Mutating an antibody Fv against GTP cyclohydrolase 1 feedback regulatory protein

The target was GTP cyclohydrolase 1 feedback regulatory protein from Xenopus tropicalis.

Target sequence: MPYVLISTQIRMETGPTIVGDEFSDTQLMAQLEADKRTVLGNNFSEYCVNEPPRVTLNKLEKLGYRVVSMTGVGQTLVWCLHKE

Starting Fv, with each chain numbered sequentially: VH: EVQLVESGGGLVQPGGSLRLSCAASGFNPLLDSINWVRQAPGKGLEWVGEIQSRLLFFTTHYAESVKGRFTISRDDSKNSLYLQMNSLKTEDTAVYYCARSGFIITEGSLTYPAMDPWGQGTTVTVSS VL: DIVMTQTPLSLSVTPGQPASISCKSSQSVENILGINLLNWVLQKPGQSPQRLIYEASKRDSGVPDRFSGSGSGTDFTLKISRVEAEDVGVYYCMQFLEGRTFGQGTKLEIK

All structures and binding effects described here were predicted by computation, and none is an experimental observation.

1. Mutating heavy Arg54 to Asn increased predicted affinity. In CDR-H2, the arginine had lain against target Ile18 and Phe44 and formed a salt bridge with Glu46, but it also sat near the like charge of target Arg37. Asparagine only grazed this patch, while heavy Asp76 gained contact with target Phe44. Shedding bulk or charge repulsion may have outweighed the lost salt bridge. This design became the baseline.

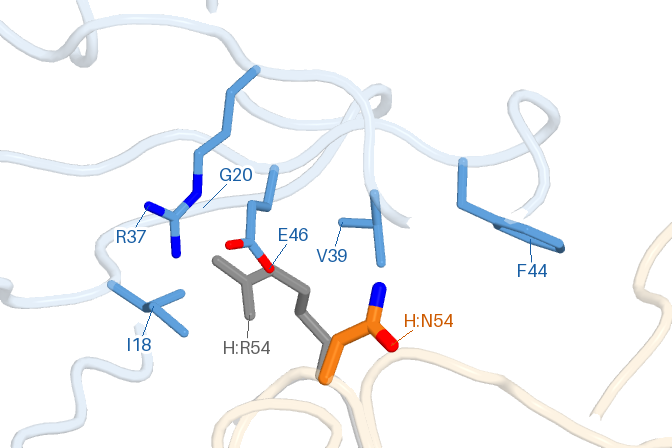
Heavy Arg54 to Asn, with the old side chain in gray, the new one in orange, and target residues including Arg37, Phe44 and Glu46 in blue. Here and below, any dashes link polar atoms that lie close in one sampled model; the text goes by what most predictions agree on, which may be fewer bonds.

2. Heavy Phe103 to Ile, together with heavy Leu110 to Ser, sharply reduced predicted binding. Both CDR-H3 residues had rested on target Thr71 and Val78, with the phenylalanine also reaching Val73 and the leucine Cys80. Heavy Leu110 had also made a backbone hydrogen bond to target Ser69. The mutant could not be placed reliably on the target. Loss of nonpolar cover over these strands was a plausible cause, although the two effects could not be separated. The baseline was kept.

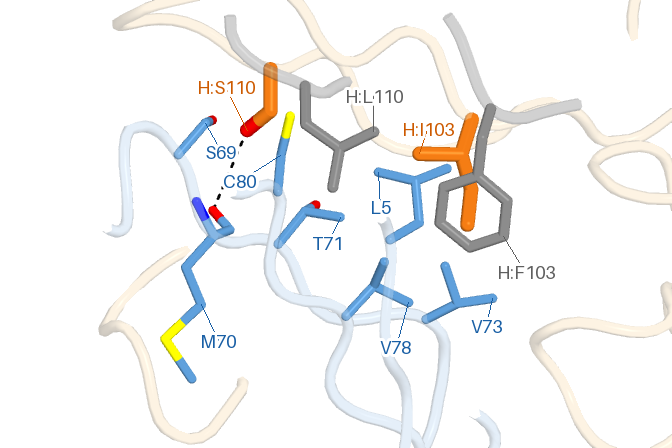
Heavy Phe103 to Ile and Leu110 to Ser, with target Ser69, Thr71, Val73, Val78 and Cys80.

3. Three heavy chain mutations, Leu30 to Tyr, Ile105 to Val and Glu107 to Lys, were together expected to enhance affinity. In CDR-H1, the leucine had touched only target Asp21. Tyrosine kept that contact, extended over target Ile18 and Gly20, and hydrogen bonded to the backbone of Leu5 and Gly20, as suits a ring tipped with a hydroxyl. In CDR-H3, valine retained target Tyr3 and Cys80 but gave up Leu5, which heavy Leu110 picked up. Neither residue at heavy position 107 had a lasting contact. The tyrosine offered the most visible explanation, but it was not tested alone. All three mutations entered the baseline.

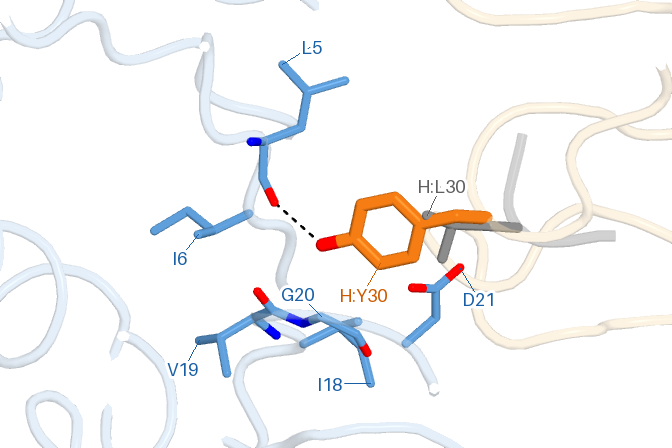
Heavy Leu30 to Tyr, with target Leu5, Ile18, Gly20 and Asp21.

4. With heavy Phe58 to Gly and light Ile35 to Gln, predicted binding was essentially unchanged. Glycine removed the CDR-H2 ring that had leaned on target Val39 and Phe44. In CDR-L1, glutamine preserved the contact with target Thr71 and added hydrogen bonds to that residue and to the backbone of Met70 and Gly72. Elsewhere, hydrogen bonds from heavy Tyr30 to target Gly20 and from heavy Asn54 to target Glu46, both present in the baseline, disappeared. Gains and losses may have cancelled, and neither mutation was retained.

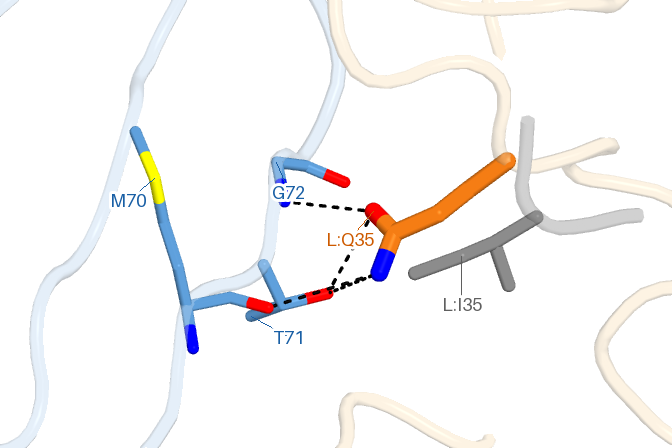
Light Ile35 to Gln, with target Met70, Thr71 and Gly72.

5. Light Leu37 to Tyr was expected neither to help nor to hurt. This CDR-L1 leucine had scarcely reached target Gly72. Tyrosine covered target Gly72 and Val73 and formed hydrogen bonds to Thr71 and the Gly72 backbone. Meanwhile, heavy Leu55 and Leu110 lost touch with target Ile6 and Leu5, respectively. Those losses, or the cost of stripping water from the hydroxyl, may have offset the new contacts. The baseline stood.

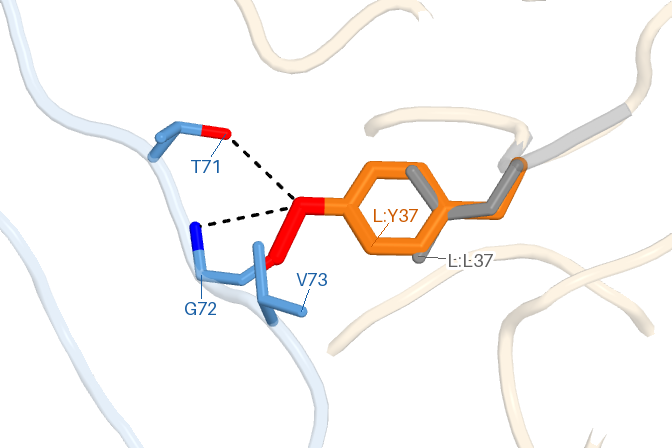
Light Leu37 to Tyr, with target Thr71, Gly72 and Val73.

6. When heavy Asn54 was returned to Arg, predicted affinity decreased. Asparagine had been hydrogen bonded to target Glu46. Arginine replaced that bond with a salt bridge and again lay along target Ile18 and Phe44, while heavy Leu55 lost its contact with target Ile6. The result agreed with the first step and suggested that the long, charged side chain carried a cost that its additional contacts did not repay. Asparagine stayed.

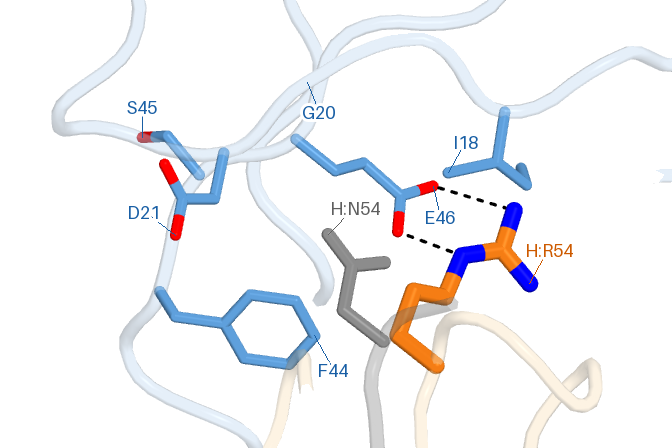
Heavy Asn54 to Arg, with target Ile18, Phe44 and Glu46.

7. Reverting heavy Val105 to Ile left predicted affinity about the same. Isoleucine, longer by one carbon, kept target Tyr3 and Cys80 and also reached Met1 and Leu5. The site appeared to accept either branched nonpolar residue, which implied that the valine had contributed little to the gain in step 3. The baseline kept valine.

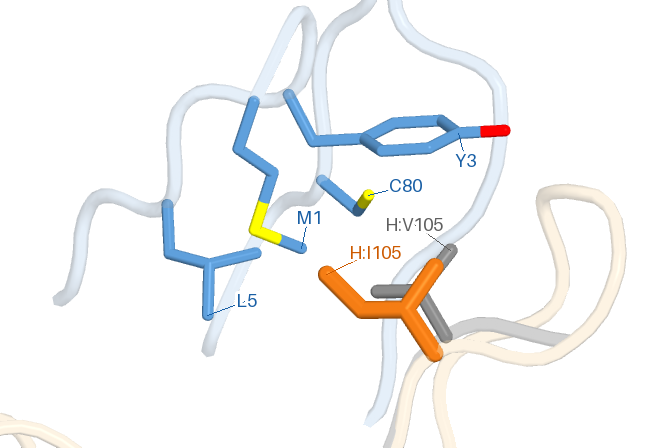
Heavy Val105 to Ile, with target Met1, Tyr3, Leu5 and Cys80.

8. Light Leu37 to Phe, combined with light Leu97 to Asn, greatly improved predicted binding. Phenylalanine turned a marginal contact with target Gly72 into packing across Gly72 and Val73. In CDR-L3, the leucine had only brushed target Gly74, and asparagine made no persistent contact. Light Ile32 also gained contact with target Leu77. Glycine leaves the backbone exposed to a flat ring, and phenylalanine may have exploited this without having to bury a hydroxyl like the tyrosine of step 5. The mutation at light position 97 could also have mattered, however, so the gain belonged to the pair. Both were carried forward.

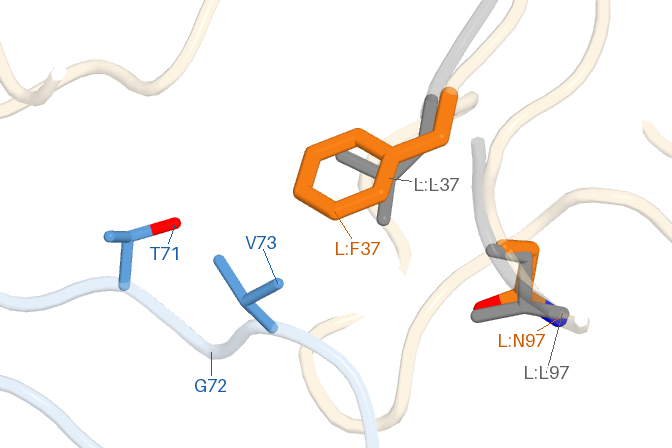
Light Leu37 to Phe and Leu97 to Asn, with target Thr71, Gly72 and Val73.

9. Heavy Phe57 to Val and heavy Phe58 to Leu were jointly expected to hurt binding severely. In CDR-H2, heavy Phe57 had spanned target Ser7, Thr8, Gln9, Ile18 and Thr76, while its neighbor touched target Phe44. The modelled arrangement of the mutant complex was too uncertain to assign contacts. Because removal of heavy Phe58 had been tolerated in step 4, the ring at position 57 seemed the more serious loss, although both steps involved a second mutation. The pair was discarded.

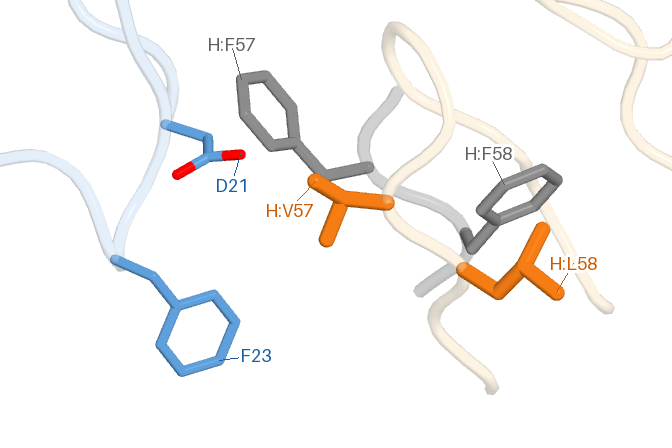
Heavy Phe57 to Val and Phe58 to Leu, with the previous binder superimposed on the new pose and target Asp21 and Phe23 drawn.

10. Changing heavy Asn54 to Trp reduced predicted binding. Asparagine had touched target Phe44 and hydrogen bonded to Glu46. The indole spread across target Val39, Asn42, Phe44 and Glu46, but that hydrogen bond was lost, as was the contact between heavy Leu110 and target Leu5. Since tryptophan is neutral, charge repulsion alone could not explain the preference at this position, and a compact polar residue seemed to fit better than a large one. The baseline was unchanged.

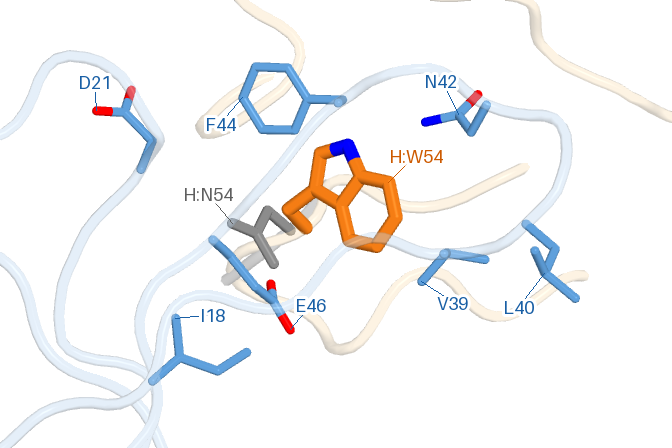
Heavy Asn54 to Trp, with target Val39, Asn42, Phe44 and Glu46.

11. Heavy Phe57 to Asn was expected to reduce affinity. The broad footprint of the ring shrank to glancing contacts with target Gln9, Ile18 and Thr76. Heavy Leu55 also lost target Val78, and light Ile32 lost target Ile10 and Leu77. This single mutation supported the inference that heavy position 57 needed a large nonpolar surface, which a small amide could not supply. Phenylalanine was retained.

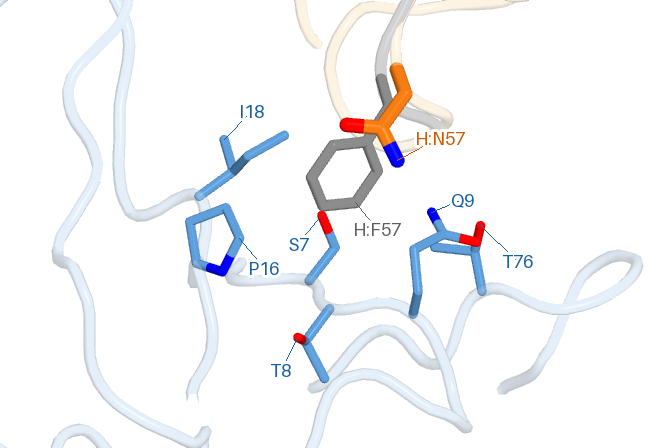
Heavy Phe57 to Asn, with target Ser7, Thr8, Gln9, Ile18 and Thr76.

12. On mutation of heavy Leu56 to Asp, predicted affinity decreased steeply. This CDR-H2 leucine had sat against target Val73 and Thr76, and no dependable binding geometry emerged for the mutant. A carboxylate there would probably have had to shed water with no positive partner to compensate. The mutation was dropped.

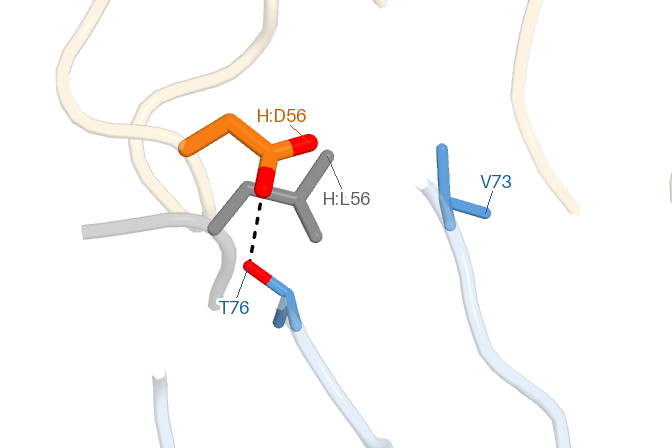
Heavy Leu56 to Asp, with target Val73 and Thr76.

13. Heavy Phe57 to Tyr, paired with heavy Val105 to Ile, probably reduced predicted binding. Tyrosine kept the contacts of the original ring and added hydrogen bonds to the backbone of target Ser7 and Pro16, while isoleucine touched the same residues as valine. Elsewhere, heavy Gly108 lost its backbone hydrogen bond to target Tyr3, heavy Leu55 lost target Val78, and light Ile32 lost target Leu77. Isoleucine had been neutral in step 7, so accommodating the hydroxyl was the likelier source of any penalty. Neither mutation was adopted.

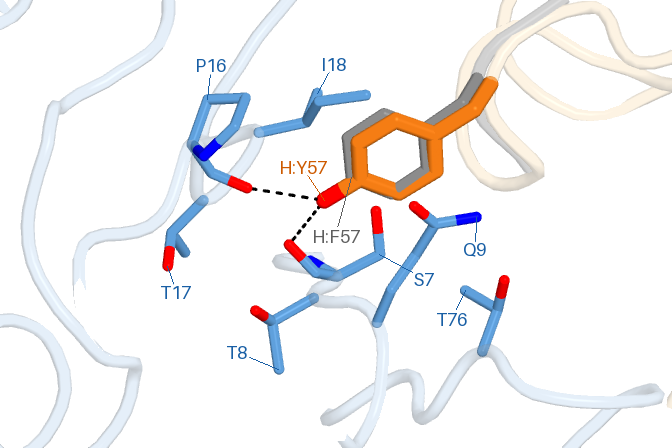
Heavy Phe57 to Tyr, with target Ser7, Gln9, Pro16, Ile18 and Thr76.

14. Heavy Asn54 to Lys was expected to hurt binding. Like arginine, lysine lay against target Ile18 and Phe44 and exchanged the hydrogen bond to Glu46 for a salt bridge. Heavy Leu55 lost contact with target Val78. Arginine, tryptophan and lysine had each fallen short of asparagine while a contact elsewhere was lost, suggesting that bulk here disturbed the wider fit. The baseline kept asparagine.

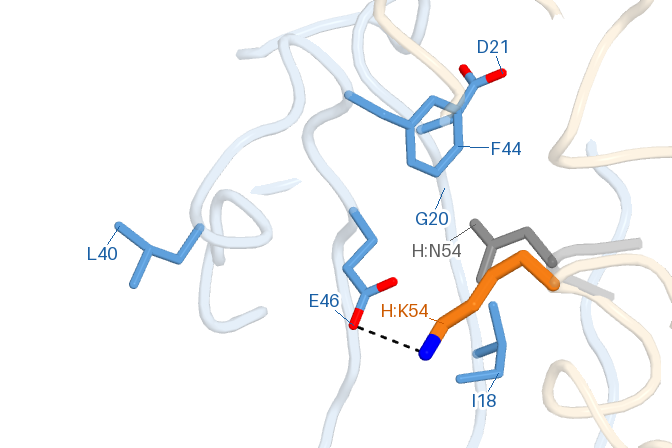
Heavy Asn54 to Lys, with target Ile18, Phe44 and Glu46.

The best design overall was the baseline established in step 8, with predicted binding far better than that of the starting Fv. It carried heavy Leu30 to Tyr, Arg54 to Asn, Ile105 to Val and Glu107 to Lys, along with light Leu37 to Phe and Leu97 to Asn, and its interface was modelled with confidence.

Final Fv: VH: EVQLVESGGGLVQPGGSLRLSCAASGFNPYLDSINWVRQAPGKGLEWVGEIQSNLLFFTTHYAESVKGRFTISRDDSKNSLYLQMNSLKTEDTAVYYCARSGFIVTKGSLTYPAMDPWGQGTTVTVSS VL: DIVMTQTPLSLSVTPGQPASISCKSSQSVENILGINFLNWVLQKPGQSPQRLIYEASKRDSGVPDRFSGSGSGTDFTLKISRVEAEDVGVYYCMQFNEGRTFGQGTKLEIK

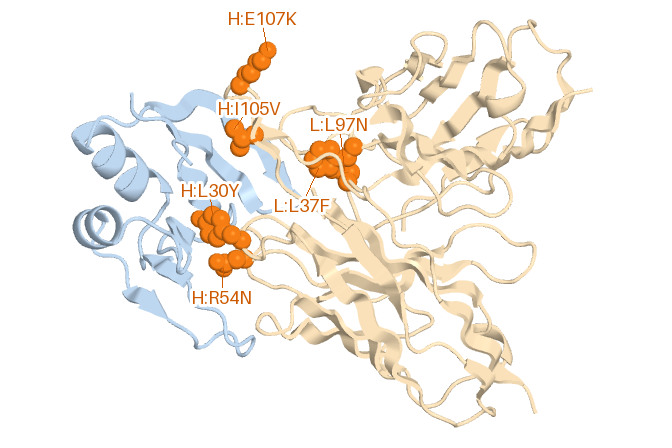
The final complex, with the target in pale blue, the binder in pale orange, and side chains that differ from the start as orange spheres.

For this target, the predictions favored nonpolar side chains laid across its strands. Heavy Leu55, Leu56 and Phe57 covered the surface around target Ser7, Ile18, Val73 and Thr76, with leucine preferred over a charge at heavy position 56 and a plain aromatic ring preferred at 57. Heavy Phe103 and Leu110 covered target Thr71, Val78 and their neighbors, while heavy position 105 accepted valine or isoleucine. Around this core, the predictions favored a compact polar residue at heavy position 54, beside target Glu46. As parts of combined mutations, they also favored tyrosine at heavy position 30, bonded to the target backbone, and phenylalanine at light position 37, over target Gly72 and Val73. They disfavored long or bulky residues at heavy position 54, aspartate at 56, a small residue at 57, and shrinking 103 and 110 together. Added hydrogen bonds or salt bridges did not by themselves ensure higher predicted affinity.